# Fitting a minibinder to an LpdD-like domain

A protein surface that mixes greasy side chains, exposed backbone and charges of both signs poses an awkward chemical problem: a partner must cover the nonpolar parts while repaying the polar groups for any water it displaces. The target here, an LpdD-like chaperone-like domain-containing protein from the Terrabacteria group, offered such a site, spread over helices, strands and loops.

Target sequence: MKHLSYEAGEGIYRVEADVLVLGRDISAAICGGDTPHIGAVALASPRMSLADKEKTSASASVICVTGHKEDELARAAALKLAARFSCQTTVVAGIHIDDATEDDIRVLWKNYEAVMAKILEDLGAHL

Starting 63-residue minibinder: RRRSYLFPVYNVDYAIRFLERLGLLDEEIRRRLRESDGEPVIIRFELDGETYFLVVDDDDADQ

Predicted complex (target, then binder):
């Protein structure tokens, strides 16, 4: 079982992802903001796009932890990875900042997108 | 303290419909979403006592 790590940013703006390769499948934990935690879990399965049979899409199920609302973030990440790599993908997401300003969110988002880009660029070599 | 969550949306039309259903769409927000120049548009909203930031980045990857 391979373990890969990706990160971007510093302090409360740091986003990090730990990715396990489970045969052909992927399990990722993506954390950032104030404190690492489990906010939501998504499971995505690849499928052929109904609109374009030459494209891979995905379908997801999401579980949100009581008191946390990262469900849309977890879902979006799982769908993207499952579609890109045509594999079963789980994502655990735990990212929030207390009393965030818009500027805080812009920095956090840029770091999150950087981590996702690193995964999308690098992970294929390990599958 | 109030938690702030990310709500990514990779489709501008979906973001417009979402905000419209919440009663949060106005002409300035519509203009910002339509006139984005490759930068994400960030819209703060409240739902169920939590703060969200809708982060709209027009990218078809999730469609």
């Amino acid at each position: 079982m391979k373990h890969l790590s990706y990160e971007a940013g510093e302090g409360i703006y740091r986003v990090e992802a730990d990715v396990l390769v489970l045969g052909r499948d992927i399990s990722a934990a993506i954390c950032g903001g104030d404190t690492p935690h489990i906010g939501a879990v998504a499971l995505a399965s690849p499928r052929m796009s109904l609109a374009d049979k030459e494209k891979t899409s995905a379908s997801a199920s999401v579980i949100c932890v009581t008191g946390h609302k990262e469900d849309e973030l977890a879902r979006a990440a799982a769908l993207k990875l499952a579609a890109r790599f045509s594999c079963q993908t789980t994502v655990v997401a735990g990212i929030h900042i207390d009393d965030a300003t818009e500027d805080d969110i812009r920095v956090l988002w840029k770091n999150y997108e950087a981590v996702m880009a690193k995964i999308l660029e690098d992970l294929g070599a390990h599958l | 303290r109030r938690r702030s969550y990310l709500f990514p949306v990779y489709n501008v039309d979906y973001a417009i419909r979402f905000l419209e259903r919440l009663g949060l769409l106005d002409e300035e927000i519509r203009r910002r979403l339509r006139e984005s120049d490759g930068e994400p548009v960030i819209i703060r909203f409240e739902l169920d006592g939590e703060t969200y930031f809708l982060v709209v980045d027009d990218d078809d990857a999730d469609q």

Every structure and outcome below came from computational prediction, and none from the laboratory. At each step, a script made one or two changes to the parent sequence, meaning the best design up to that point.

## The first strand and the tail

The first step, F7L, gave a variant whose predicted binding was stronger than that of the parent sequence, and it was carried forward. In the binder's first strand, Leu7 rested against the target's Glu72 just as Phe7 had. The differences lay nearby: binder Leu6 and Pro8 gained contact with target Tyr112 while giving up some other packing, and binder Tyr10 settled against target Glu113. The smaller side chain may have let the strand reseat itself.

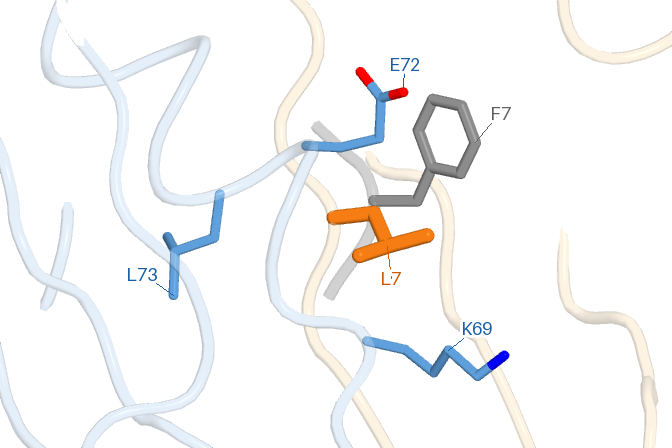
F7L near target Lys69, Glu72 and Leu73, with the old side chain gray, the new one orange and target residues blue. These views use one predicted model apiece and draw its polar contacts as dashes; the text follows the consensus of the predictions, so the two can differ.

In the modelled complex, the Q63I variant bound about as favorably as the parent sequence, so it was set aside. Gln63, at the tip of the binder's tail, had only grazed target Ser57, and isoleucine merely brushed Arg47, Leu50 and Ser57. Added hydrophobicity presumably earned little without a surface to settle on.

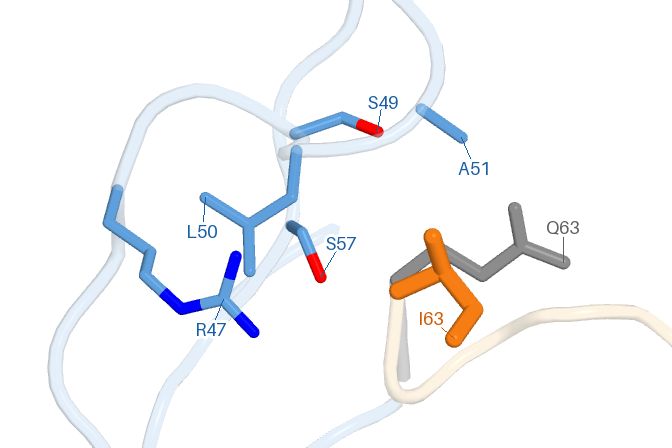
Q63I with target Arg47, Leu50 and Ser57.

The predicted outcome for S4A with F18M was a loss against the parent sequence, and both were dropped. Ala4 kept the binder's backbone pairing with target Ile97 but lacked the hydroxyl through which Ser4 had bonded to the backbone of Ala100. In the binder's first helix, Met18 lay against target Glu72 as Phe18 had. The missing hydrogen bond was a plausible cause, though the two changes were not separated.

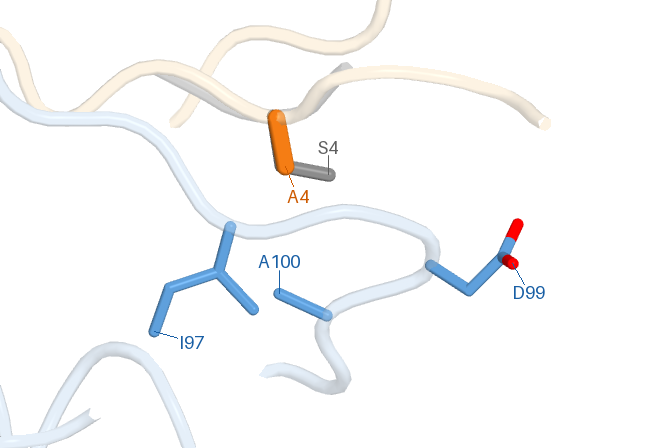
S4A with target Ile97, Asp99 and Ala100.

## The first helix, the loops and the strand pairing

The Y14A change hurt predicted binding and was rejected. Tyr14, in the binder's first helix, had hydrogen-bonded to target Glu72 and packed against both Glu72 and Arg75. Alanine could supply neither the hydroxyl nor the broad ring, which probably explained why the variant had no reliable docking arrangement.

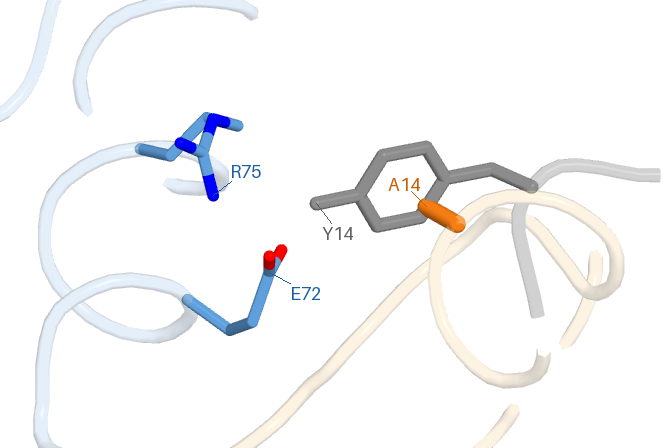
Y14A with target Glu72 and Arg75.

With D59E and A61G together, computed binding was on par with the parent sequence, which stayed in place. In the binder's tail, Glu59 preserved the salt bridge that Asp59 had made with target Lys80, and neither alanine nor glycine at 61 touched the target consistently. The flexible tail seemed to accommodate the longer acid easily.

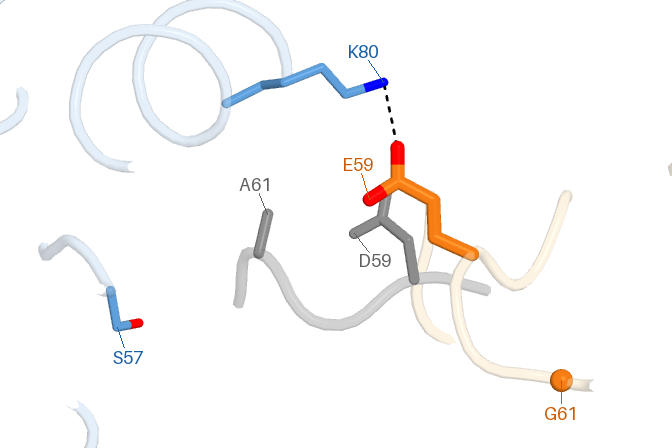
D59E and A61G with target Ser57 and Lys80.

A variant carrying R3K and Y5N bound far less favorably in the models than the parent sequence and was discarded. In the binder's first strand, Arg3 had leaned on target His96, while Tyr5 had covered Lys69, Glu70 and His96. The new complex could not be placed with confidence. Trading a large ring for a small amide looked the more disruptive change, but this step could not apportion blame.

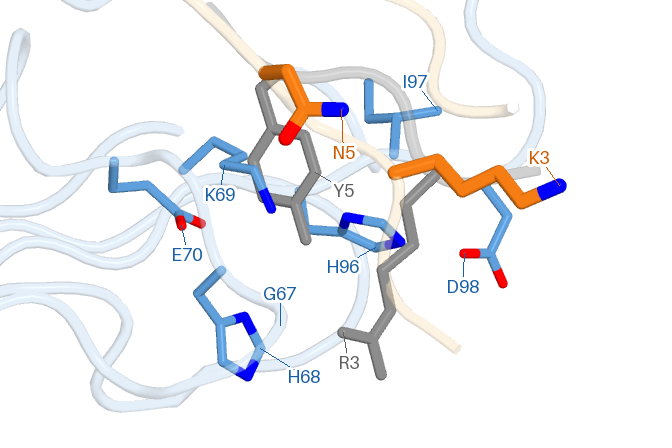
R3K and Y5N with target Lys69, Glu70 and His96.

For Y14F with D59T, the predicted result was a large loss, and the parent sequence was retained. Phenylalanine lacked the hydroxyl that binder Tyr14 had offered target Glu72, and threonine lacked the charge that binder Asp59 had paired with Lys80. No trustworthy pose emerged. The result fitted a need for the tyrosine hydroxyl without proving it, since the tail had changed too.

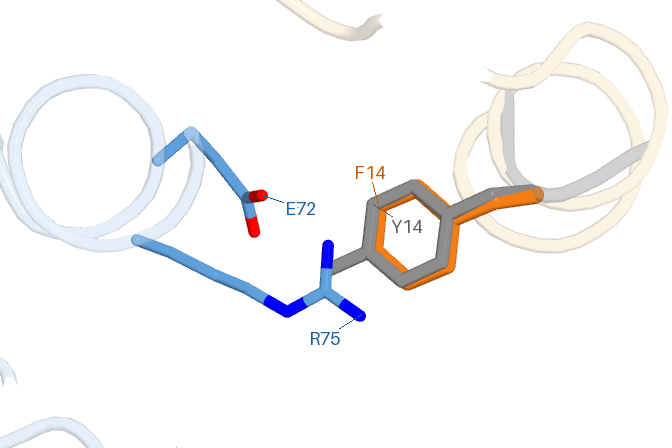
Y14F, with the variant laid onto the earlier design's pose, beside target Glu72 and Arg75.

The R2T change was neutral for predicted binding and was not kept. This residue in the binder's opening loop hydrogen-bonded to target Asp99 through its backbone, which threonine did equally well. Far away, binder Asp62 gained contacts with target Arg47 and Leu50, with no net benefit.

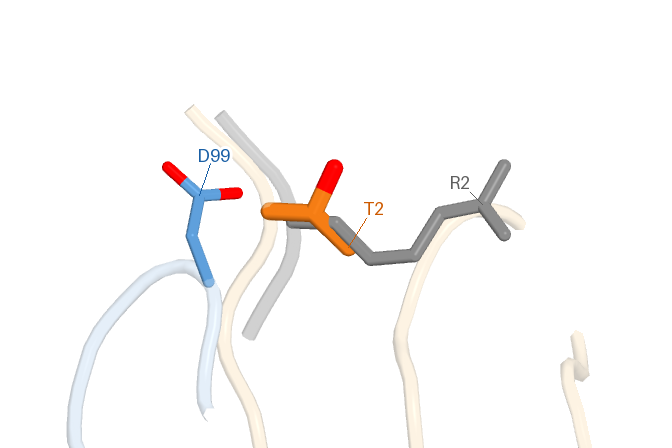
R2T with target Asp99.

## The binder's sheet and its charged surroundings

The Y5K variant had much weaker predicted binding than the parent sequence and was abandoned. Binder Tyr5 had lain across target Lys69, Glu70 and His96; with lysine, no dependable pose was found. Although Glu70 offered an opposite charge, a flexible chain apparently could not replace a flat ring, and Lys69 may have repelled it. Position 5 alone could thus undo the modelled complex.

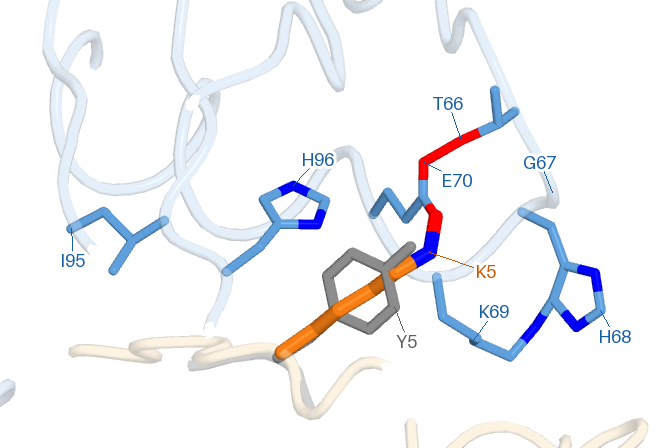
Y5K with target Lys69, Glu70 and His96.

With Y5H and D57R, the modelled complex was more favorable than that of the parent sequence, and both changes were adopted. Binder His5 kept a ring against target Glu70 and His96, lost the Lys69 contact and added a hydrogen bond to Glu70. In the binder's third strand, Asp57 had sat close to the like-charged target Glu113; Arg57 formed a salt bridge with it while still packing on Trp109. Binder Leu6 also gained a backbone hydrogen bond with target Ile95. Turning repulsion into attraction was an appealing explanation, although either change could have contributed.

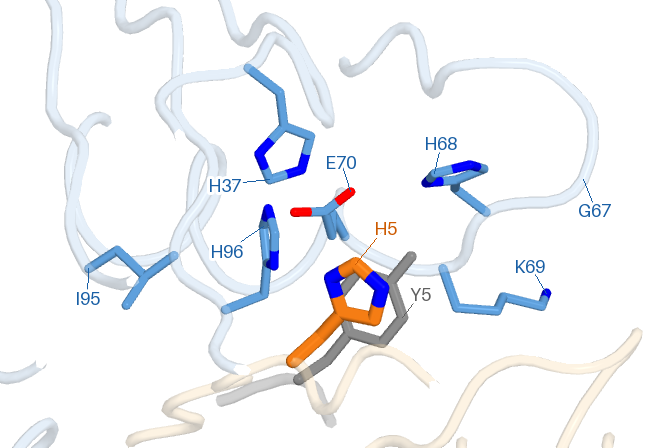
Y5H with target Lys69, Glu70, Ile95 and His96.

The computed outcome for L6I was a heavy loss against the parent sequence, so leucine stayed. Binder Leu6 had paired its backbone with target Ile95 and nestled among Ile95, Leu108, Trp109 and Tyr112. The isoleucine variant had no convincing pose. Isoleucine is just as large but branches closer to the backbone, suggesting that this pocket selected for shape as well as hydrophobicity.

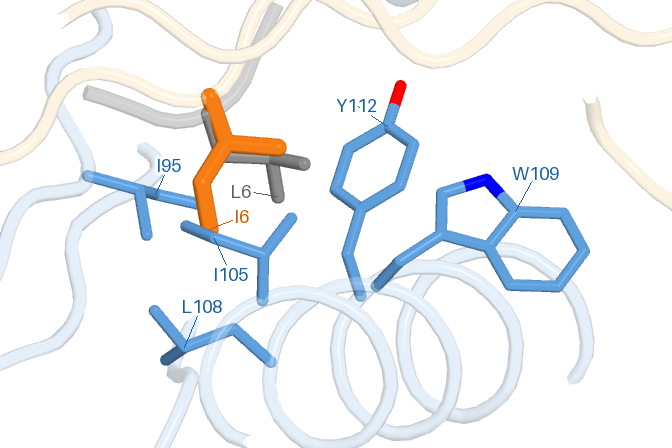
L6I, with the variant laid onto the earlier design's pose, among target Ile95, Leu108, Trp109 and Tyr112.

Together, L47E and A61P helped predicted binding, and both entered the parent sequence. In the binder's second strand, Leu47 had simply packed against target Lys69, whereas Glu47 formed a salt bridge with it. In the tail, the faint contact at 61 moved from target Ser57 to Ala51, binder Gln63 reached target Leu79, and binder Asp59 lost its bridge to Lys80. That bridge was evidently dispensable here, but the gain could not be divided between the new charge pair and a possibly stiffer tail.

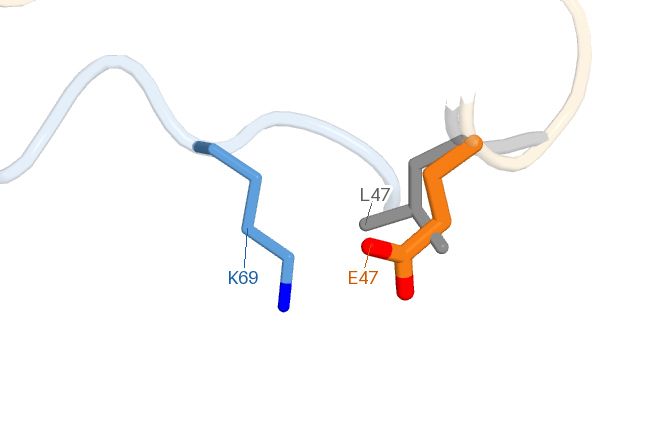
L47E with target Lys69.

## Along the target's helices and strand edge

Predicted binding of the Q63Y variant was stronger than that of the parent sequence, and the change was kept. Binder Gln63 had rested on target Leu79; Tyr63 spread across Arg75, Ala76 and Leu79 and hydrogen-bonded to Arg75 through its backbone. Binder Pro61 also packed against target Ala51. The broad ring probably anchored the tail on this helix. Isoleucine had been tried when the tail lay elsewhere, so the two were not directly comparable.

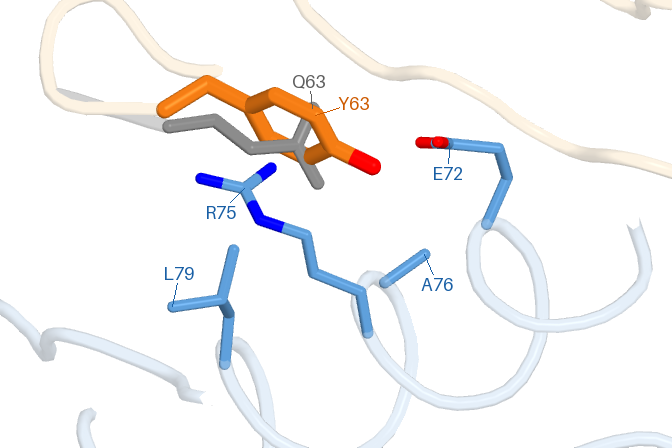
Q63Y with target Arg75, Ala76 and Leu79.

In the models, the P8Y variant bound far less favorably than the parent sequence and went no further. Pro8, in the binder's first strand, had fitted against target Leu73 and Tyr112, and its replacement left the pose uncertain. Tyrosine may have been too bulky, or the strand may have needed proline's constrained backbone.

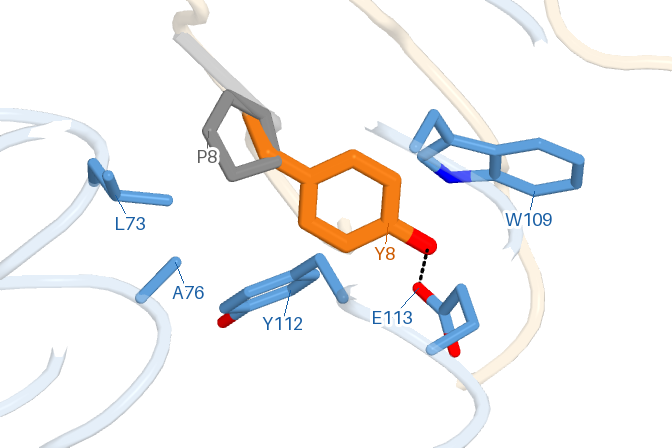
P8Y with target Leu73, Trp109 and Tyr112.

The reversal H5Y was a wash in predicted binding, and the parent sequence kept histidine. Binder Tyr5 lacked the hydrogen bond to target Glu70 but packed against His68, Glu70 and His96. Either ring appeared to serve, which pointed to D57R as the likelier source of the earlier joint gain.

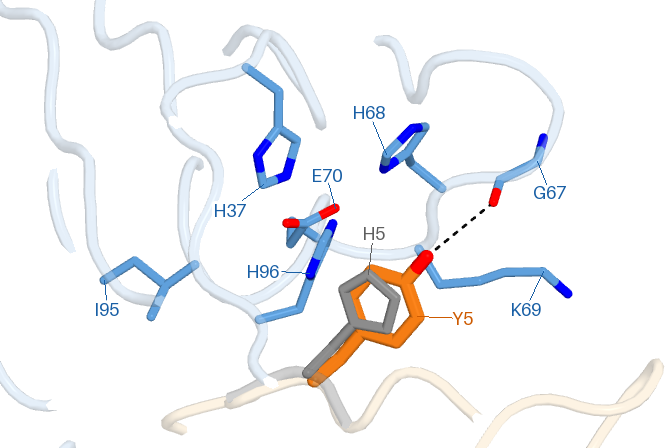
H5Y with target His68, Glu70 and His96.

The I42R change badly hurt predicted binding and was rejected. Ile42, in the binder's second strand, had packed against target Glu102 and Arg106. Arg42 lost the Glu102 contact and brought its positive charge close to Arg106, while binder Tyr10 lost a hydrogen bond to target Trp109 and some tail contacts slipped. Repulsion probably contributed, and the nearby acid provided no compensating salt bridge.

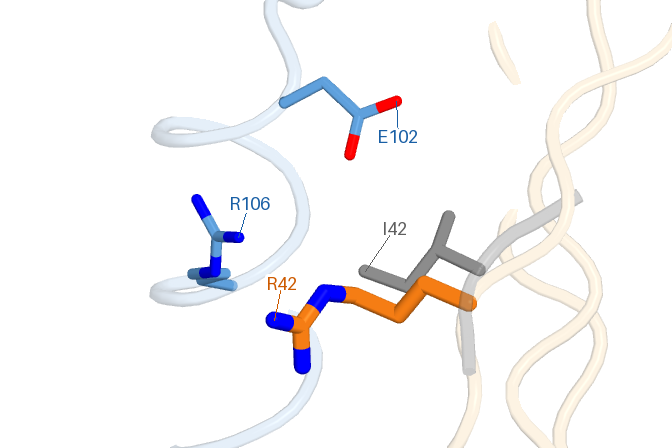
I42R with target Glu102 and Arg106.

For R3L, computed binding was level with that of the parent sequence, which was left unchanged. Binder Leu3 packed on target His96 as Arg3 had, although binder Leu6 lost touch with target Tyr112. Position 3 seemed to need no charge, reinforcing the suspicion that Y5N had driven the earlier loss with R3K.

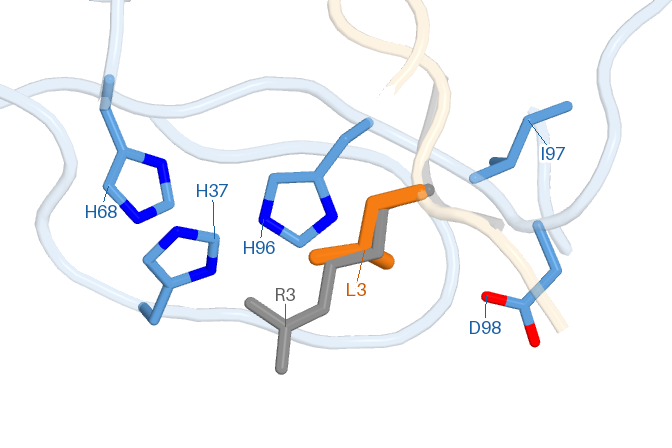
R3L with target His96, Ile97 and Asp98.

## What the target asked of a binder

The best design overall carried Y5H, F7L, L47E, D57R, A61P and Q63Y. Its predicted binding was far better than that of the starting design, and its interface was modelled with confidence.

Final sequence: RRRSHLLPVYNVDYAIRFLERLGLLDEEIRRRLRESDGEPVIIRFEEDGETYFLVVRDDDPDY

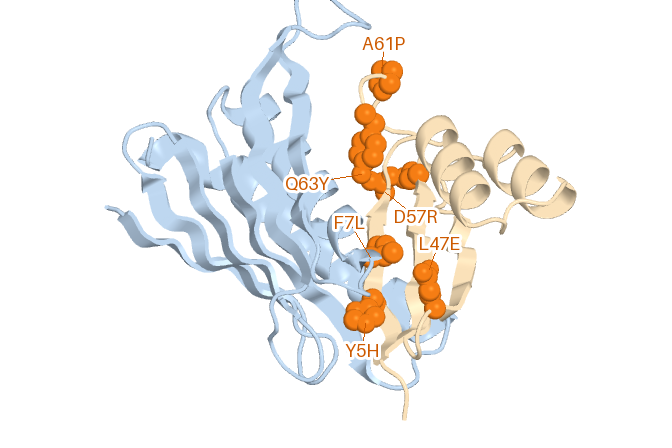
The whole final complex, with the target pale blue, the binder pale orange and side chains that differ from the start as orange spheres.

The predictions favored a binder whose first strand and opening loop paired with the backbone of target Ile95, Ile97 and Asp99. That strand did best with a flat ring at 5, leucine at 6 in the pocket lined by target Leu108, Trp109 and Tyr112, leucine over phenylalanine at 7, and proline at 8. Tyrosine suited binder positions 14 and 63, along the target helix bearing Glu72, Arg75 and Leu79. On evidence from paired changes, the models also favored keeping binder Ser4 and matching charges, with binder Arg57 facing target Glu113 and binder Glu47 facing target Lys69.

Binder positions 2 and 3 tolerated the uncharged replacements tried. The predictions argued against losing the ring at 5 or 14, branching near the backbone at 6, replacing Pro8 with a bulky aromatic, and putting a positive charge at 42 beside the target's Arg106.